# Mutating a minibinder against acylphosphatase

The target was acylphosphatase from Neoptera.

Target sequence: MFRRNPEKKWWSSFTTVSAMTAKAVDFEVFGKVQGVFFRKHTKEQAEKLGLRGWCKNTAQGTVLGHMQGPDDKIESMMLWLKTKGSPASKIEKCEFRNQAELTDYTFVDFNIRKD

Starting minibinder: DRIYLLFIFLEQSGETKLYIFGRFDADKMTITGLRVSSARLKLKDGRLVPVKSVKAKRIEYDEENEILYVRFDFYDEDDELLDRQGLRIDLTNQ

Predicted complex (target, then binder):
Amino acid sequence: MFRRNPEKKWWSSFTTVSAMTAKAVDFEVFGKVQGVFFRKHTKEQAEKLGLRGWCKNTAQGTVLGHMQGPDDKIESMMLWLKTKGSPASKIEKCEFRNQAELTDYTFVDFNIRKD
Amino acid sequence: DRIYLLFIFLEQSGETKLYIFGRFDADKMTITGLRVSSARLKLKDGRLVPVKSVKAKRIEYDEENEILYVRFDFYDEDDELLDRQGLRIDLTNQ
């Protein structure tokens, strides 16, 4: 004797994904990082990774910024800031401060702030 | 109140990747701030098309298991529907 399934959920065939956790971090990059298009490349890399925030030149000759996004993309950006940067840059060190789990977005894009 | 930041990666075969960003409020049963990366969506016919926006058309939340069910509709620059995708989103790592 046949029994029909009396109910089928509208989502029963959906593909499963995991939502990633997200964090925010401040960064400061030291070295030959001004006048070498570092901020432009930082913005481009952040946009490629889907990160939000800002960066700017400082009077001390560094690039300072803030970024927020998925944990793994933040990790990728941190590696890029430590090891690659713009083609003409020479990175001596990069400091990361105020790492925190995000509970809300505070930025909608990634932009270069005025010096 | 229970707020989940949604960062969802949809891998499409080949080199195209799509990120969906949003904010799920489990108390209000709403998703706000939906954005898609500036990547392209691969349609069933193989075309790669730009995506302008995404909307959450239906939402159901299994609070006990922390699983969010959403049907997303993707739109082009002319606000024409490109595709619909349903996702079962595991929130247990939030």

Every structure and outcome here reflects how a prediction model saw the interface, and none was measured in a lab.

## F9E+F21Y

The first mutant, F9E+F21Y, was predicted to bind much more tightly than the starting design. On the binder's first strand, F9 had only grazed target M20, whereas E9 formed a salt bridge with target K73. On the second strand, Y21 kept the ring contacts with target G50 and Y105, reached R52, and added a hydrogen bond to the G50 backbone.

Both mutations supplied a polar partner while giving up little packing at their own sites, which probably explains the gain, though their shares cannot be separated. This mutant became the parent.

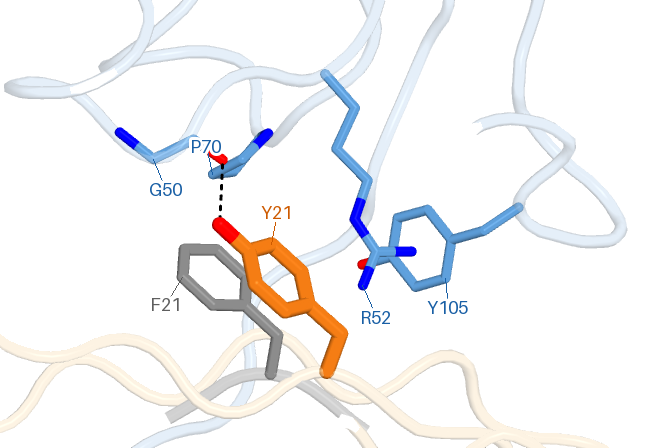
F21Y beside target G50, R52, P70 and Y105, with the old side chain in gray, the new one in orange and target residues in blue. Each close-up shows one of several predicted models, with close polar atoms joined by dashes; the text counts only contacts that most of the models share.

## F7S+Y19F+R88E

Predicted affinity fell sharply with F7S+Y19F+R88E. In the parent, binder F7 lay against target G50, P70 and K73, binder Y19 hydrogen-bonded to the target K48 backbone, and binder R88 paired its backbone with target T15 and V17. The mutant could not be placed reliably, so there was no telling which of these sites suffered.

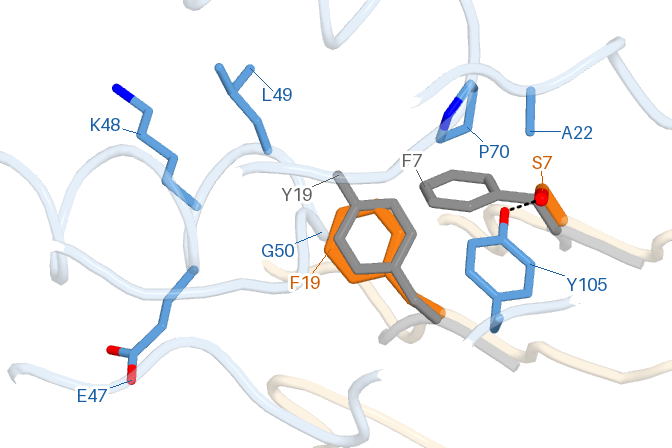
F7S and Y19F with nearby target residues, including K48, G50, P70 and Y105.

## L5I+R88P

L5I+R88P was computed to be unfavorable. On the first strand, I5 still touched target T103, D104 and Y105 but lost leucine's contact with L102. On the ninth strand, P88 kept the backbone hydrogen bond to target V17 and lost the one to T15, along with packing against F14. Proline has no amide hydrogen to donate, making it a likely liability where two strands pair.

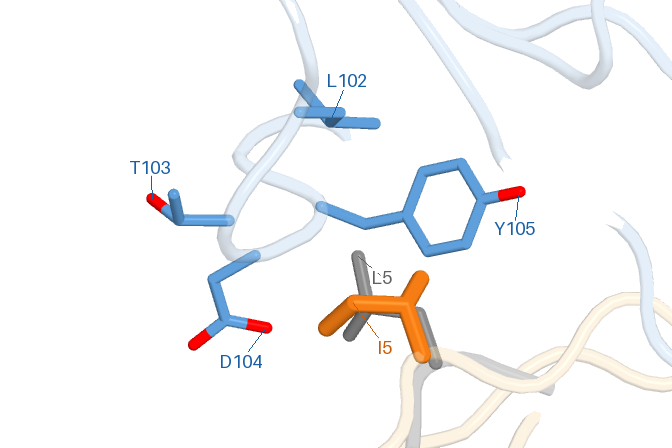
L5I next to target L102, T103, D104 and Y105.

## I8Y+E9D+R35Y

The triple mutant I8Y+E9D+R35Y was predicted to bind far more weakly, and no dependable complex emerged. Binder I8 had rested on target V17, while binder R35 had touched target V108 near the like-charged R52. Tyrosine may have crowded either site, or the shorter D9 may have fallen short of target K73, but these remain guesses.

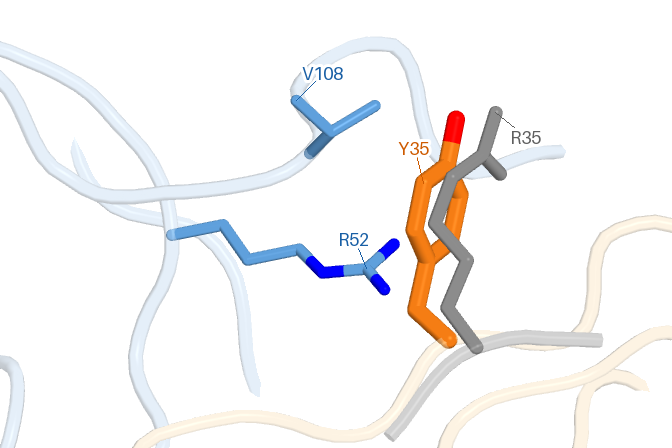
R35Y laid onto the parent's pose, near target R52 and V108.

## L5D+E9Y+E60M

Combining L5D+E9Y+E60M was predicted to be strongly deleterious. The binding mode became uncertain, leaving only the parent's contacts as a guide. D5 put a charge where leucine had packed against the target's L102–Y105 loop, Y9 removed the charge paired with target K73, and M60 removed the carboxylate at a hydrogen-bonding contact with target W10. Any of these could have been costly.

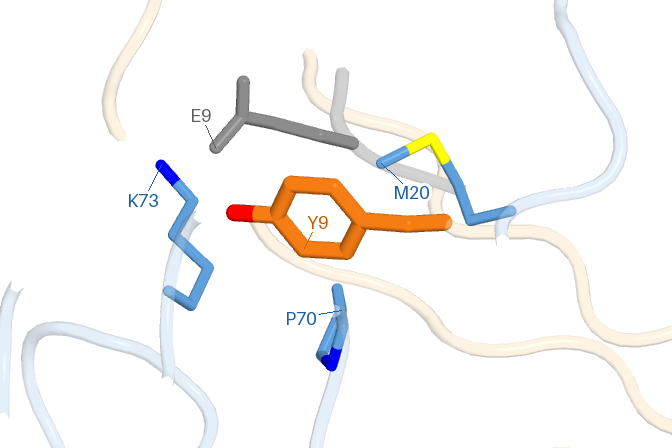
E9Y with target M20, P70 and K73.

## L5V+R58M

With L5V+R58M, computed affinity dropped steeply, and the binder had no convincing placement. Valine is shorter than leucine and might not have spanned the target's L102–Y105 loop. Binder R58, on the seventh strand, had lain against target W10, and methionine lacks the positive charge that can attract an aromatic face. Neither mutation was tested alone.

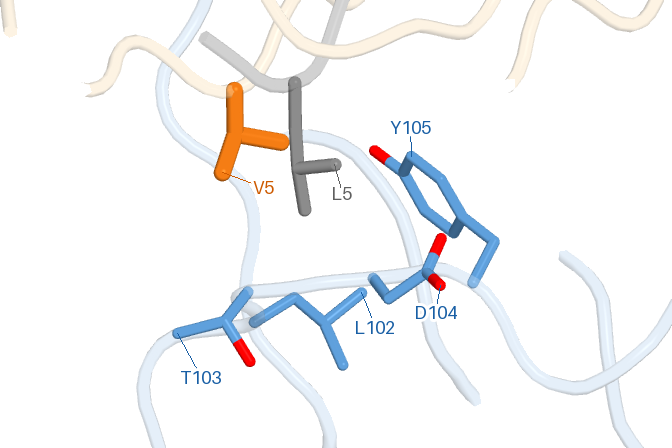
L5V beside target residues L102 through Y105.

## Y19F+R35Q

Predicted affinity increased with Y19F+R35Q. On the fourth strand, R35 had held a positive charge close to target R52. Neutral Q35 hydrogen-bonded to that arginine instead and still touched target V108. Binder F19 gave up the hydrogen bond to the target K48 backbone but packed along K48, L49 and G50.

Turning a repulsion into a hydrogen bond is an appealing explanation, although F19 may have contributed, as may a new backbone bond between binder G86 and target S12. Both mutations were carried forward.

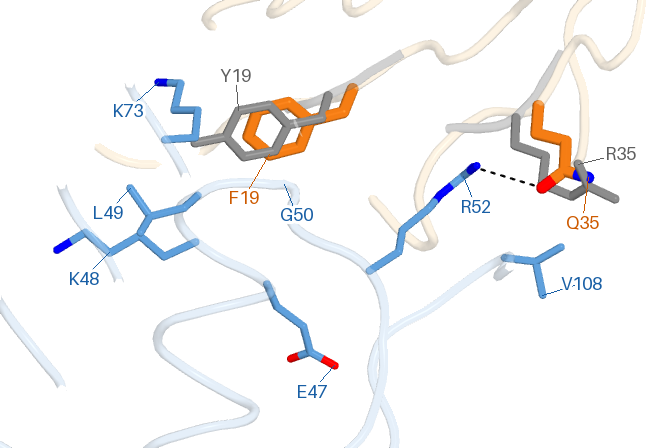
Y19F and R35Q among target residues including K48, L49, G50, R52 and V108.

## Y69W+G86L

Y69W+G86L was computed to be highly unfavorable and gave no trustworthy structure of the complex. Binder Y69, on the eighth strand, had packed against target W10 and W11, and binder G86 had shared a backbone hydrogen bond with target S12. Both replacements added bulk near this part of the target, perhaps more than it could accommodate.

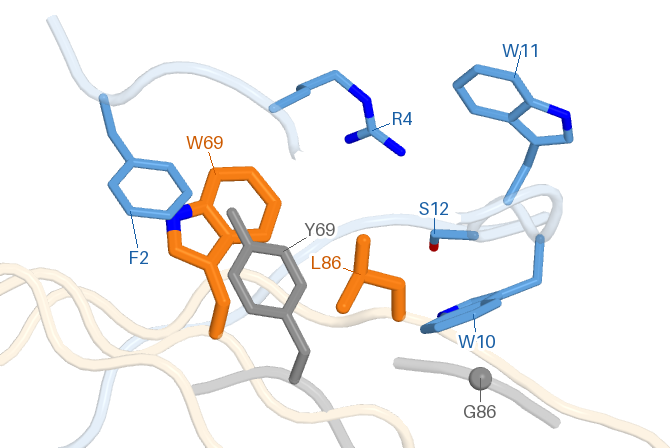
G86L and Y69W with target F2, R4, W10, W11 and S12.

## Y21Q+R23M+L87Q

Much weaker binding was predicted for Y21Q+R23M+L87Q, whose position on the target was unresolved. In the parent, binder R23 only brushed target D104, and binder L87 touched target T15. Binder Y21 did more, hydrogen-bonding to the target G50 backbone and packing against G50, R52 and Y105. Losing its ring was a plausible cause, though not an isolated one.

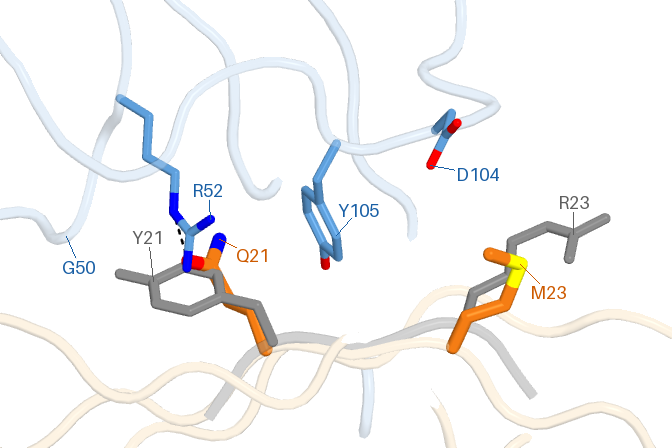
Y21Q and R23M near target G50, R52, D104 and Y105.

## F7S+Q35S+R71L

The mutant F7S+Q35S+R71L was predicted to bind more tightly, and the binder shifted on the target. F7 had leaned on target G50, P70 and K73, with a backbone bond to S18. The smaller S7 instead packed against target M20, paired with its backbone and hydrogen-bonded to Y105. Binder S35 kept the bond to target R52 but left V108, while binder position 71 moved from target W10 to F14, a reasonable partner for leucine.

All three mutations entered the parent. Since it now held both F7S and Y19F, R88E became the main suspect in the earlier F7S+Y19F+R88E result, although the surrounding sequence differed.

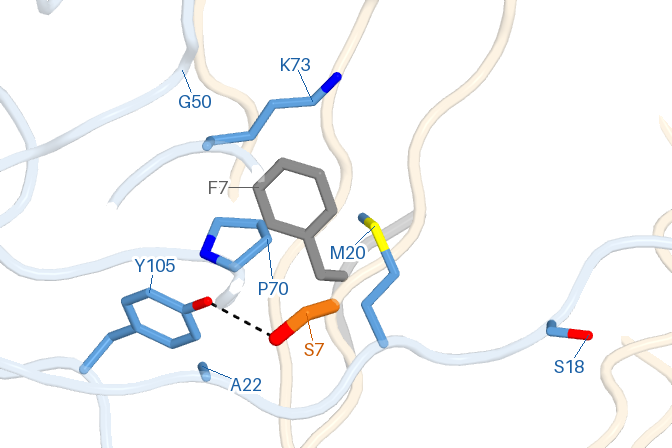
F7S amid target residues including S18, M20, P70 and Y105.

## S38D+I59M

S38D+I59M brought a large decrease in predicted affinity. S38, in a binder loop, had hydrogen-bonded to the backbone of target E47, whereas D38 merely touched that residue. Aspartate lacks serine's hydroxyl donor and brings a negative charge toward a glutamate, so it probably suited the site poorly. Binder position 59 hardly reached target W10 with either side chain.

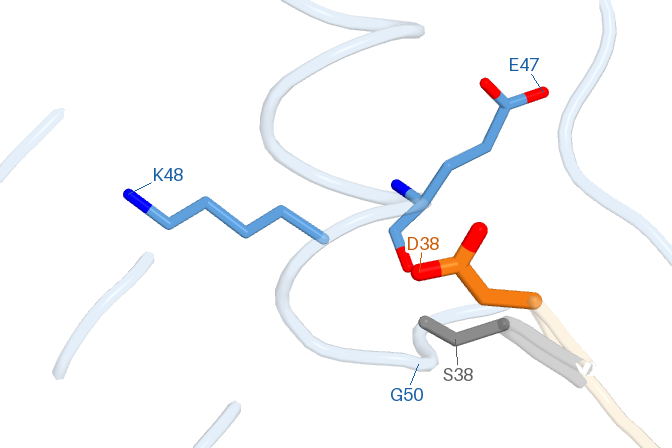
S38D alongside target E47, K48 and G50.

## E60Y+R88W

The pair E60Y+R88W was predicted to be markedly deleterious. Binder Y60 still packed against target W10 and W11 but lost glutamate's hydrogen bonds to both. Binder W88 preserved the strand pairing and added contacts with target F14 and T16. Elsewhere, the salt bridge from binder E15 to target K48 disappeared. The extra aromatic packing apparently did not make up for the lost polar interactions.

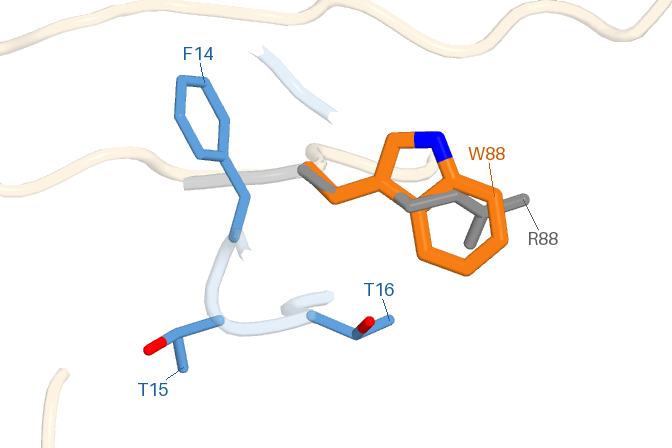
R88W with target F14, T15 and T16.

## R58L+L71V

Modelled binding was far weaker for R58L+L71V. Binder R58 had rested on target W10, but L58 found no consistent partner, while V71 still touched target F14. Farther away, binder S7 and E9 both stopped packing against target M20. The shorter side chains may have changed how the binder sat, and new contacts from binder I59 and Y69 evidently did not compensate.

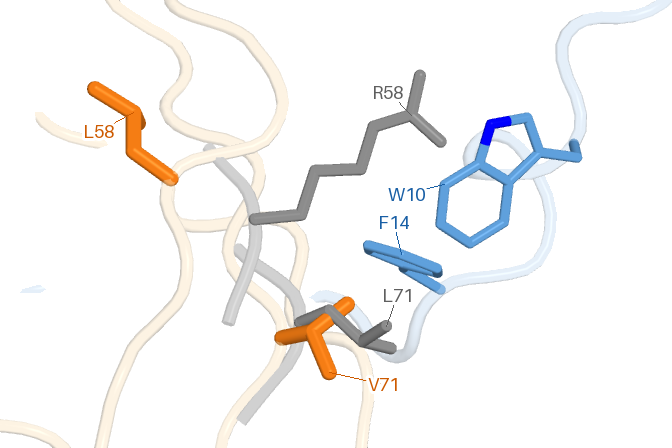
L71V and R58L next to target W10 and F14.

## L5R+E9N+I89Q

For L5R+E9N+I89Q, predicted affinity decreased greatly, and no reliable arrangement was found. Two hydrophobic binder residues had become polar: L5, which had contacted target L102, D104 and Y105, and I89, which had covered target V17 and A19. N9 also lacked the charge for a salt bridge with target K73. The damage could have come from any or all of them.

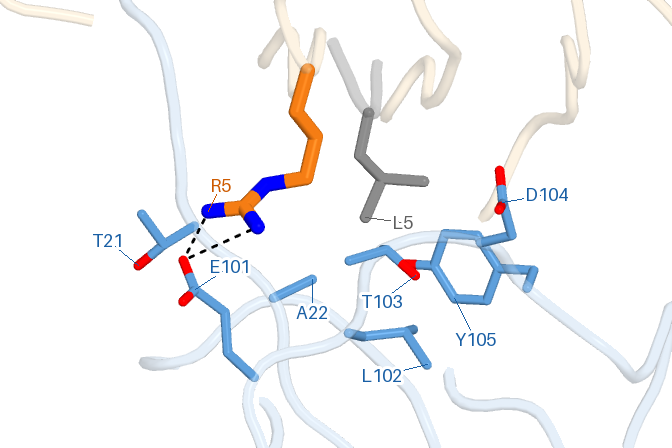
L5R near target T21, A22 and E101 through Y105.

## L6I+S7F

L6I+S7F was predicted to bind more weakly. Restoring binder F7 recovered its contacts with target G50, P70 and K73 but sacrificed the hydrogen bonds to M20 and Y105. The salt bridge between binder E15 and target K48 also went. Binder position 6 only skimmed target Y105 before and after. This suggests that serine suited position 7 better in this parent, though an effect of L6I cannot be excluded.

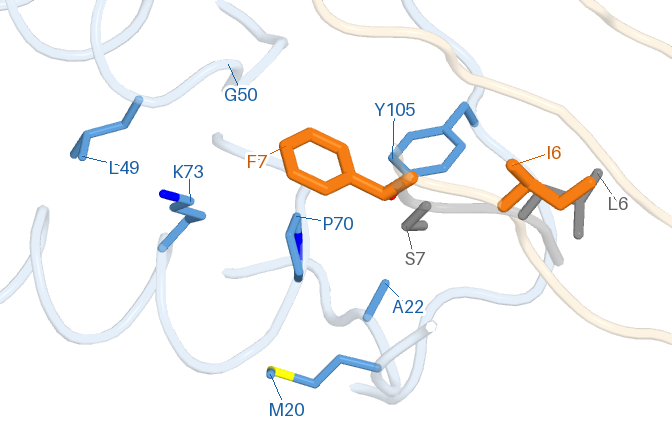
S7F and L6I with target residues including M20, G50, P70, K73 and Y105.

## L5F+I59T

The mutations L5F+I59T were computed to be very unfavorable. Binder F5 lost target L102 and picked up A22 and T103, while binder position 59 stayed at the fringe of target W10. Packing was also lost between binder E9, I89 and D90 and target M20, A19 and S18, respectively. The larger ring may have nudged the binder away from that stretch, or T59 may have affected the binder's own fold.

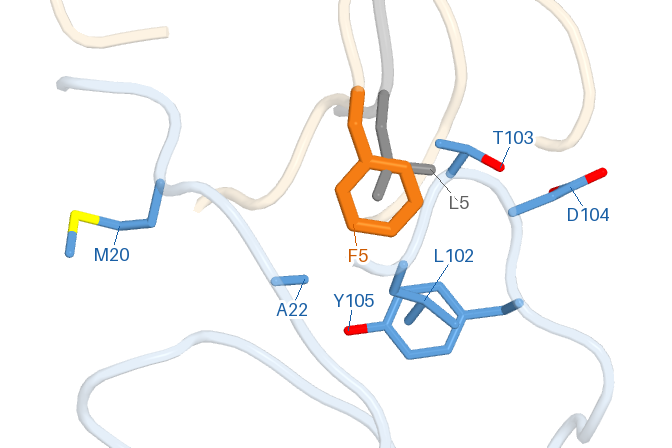
L5F beside target M20, A22 and L102 through Y105.

## I59E+Y69I

I59E+Y69I was predicted to be roughly neutral, so the parent was retained. Binder I69 maintained the packing against target W10 and W11 and added F14, while E59 remained marginal to the interface. Binder I8 and I89 lost their contacts with target V17, so gains and losses may have cancelled. At least in this pairing, position 69 did not seem to need an aromatic ring.

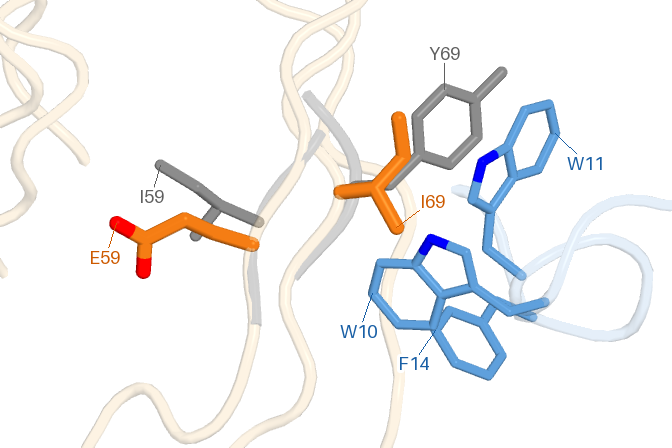
Y69I and I59E with target W10, W11 and F14.

## Y21W+E60W

A steep fall in predicted affinity followed Y21W+E60W. Binder W21 packed against target G50, R52 and Y105 but lost tyrosine's hydrogen bond to the G50 backbone. Binder W60 likewise touched target W10 and W11 without hydrogen-bonding to them, and binder S7 lost its backbone bond to target M20. Larger rings seemed a poor substitute for well-placed polar groups.

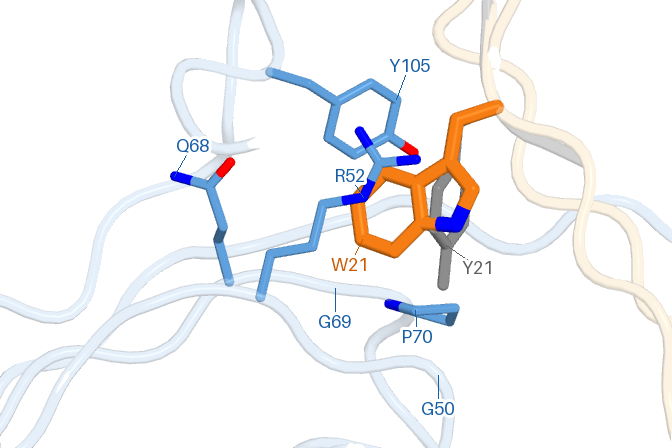
Y21W among target G50, R52, Q68, G69, P70 and Y105.

## I59L+R88P

I59L+R88P was predicted to be strongly deleterious. Like isoleucine before it, binder L59 scarcely met target W10. Binder P88 packed against target T15 and T16 but again lost the backbone hydrogen bond to T15, and binder E60 lost its bond to target W11. The same missing backbone bond in both proline mutants points to interrupted strand pairing, though each carried a second mutation.

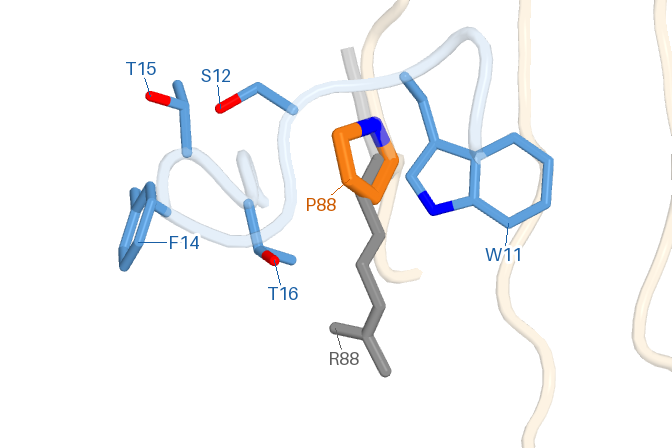
R88P near target W11, S12, F14, T15 and T16.

## The resulting design

The best design was the parent established by F7S+Q35S+R71L. It differed from the start by F7S+F9E+Y19F+F21Y+R35S+R71L and was predicted to bind much more tightly, with a confidently modelled interface.

Final sequence: DRIYLLSIELEQSGETKLFIYGRFDADKMTITGLSVSSARLKLKDGRLVPVKSVKAKRIEYDEENEILYVLFDFYDEDDELLDRQGLRIDLTNQ

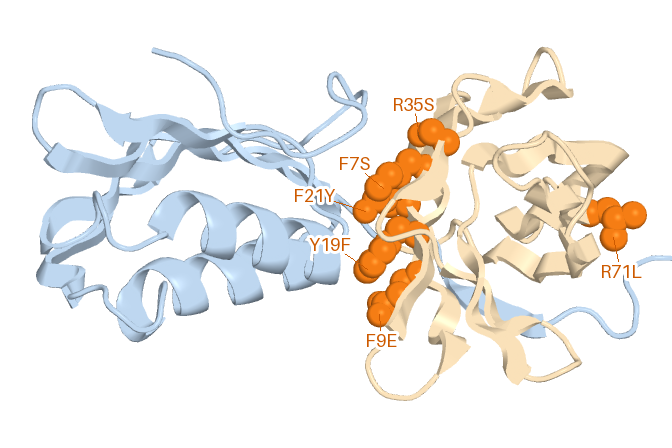
The whole final complex, with the target in pale blue, the binder in pale orange and side chains that differ from the start as orange spheres.

## What this target wants from a binder

The predictions favored a binder strand, G86 to D90, whose backbone paired with target T15, V17 and A19, with hydrophobic L87 and I89 packed alongside. Nearby, target W10, W11 and F14 were best served by a mixture: hydrogen-bonding glutamate at binder position 60, arginine at 58, leucine at 71, and tyrosine or possibly isoleucine at 69.

Around target E47–R52, the favored binder had phenylalanine at 19 for packing, tyrosine at 21 for both packing and a hydrogen bond, a neutral polar residue at 35 facing target R52, and serine at 38. On the binder's first strand, the predictions preferred leucine at 5 against the target's L102–Y105 loop, serine at 7 beside target M20 and Y105, and glutamate at 9 opposite target K73.

They argued against proline in the pairing strand, polar replacements at hydrophobic contacts, like charges beside target R52 or E47, and large aromatics that traded hydrogen bonds for bulk. Because every mutant combined mutations, each of these single-position preferences remains an inference.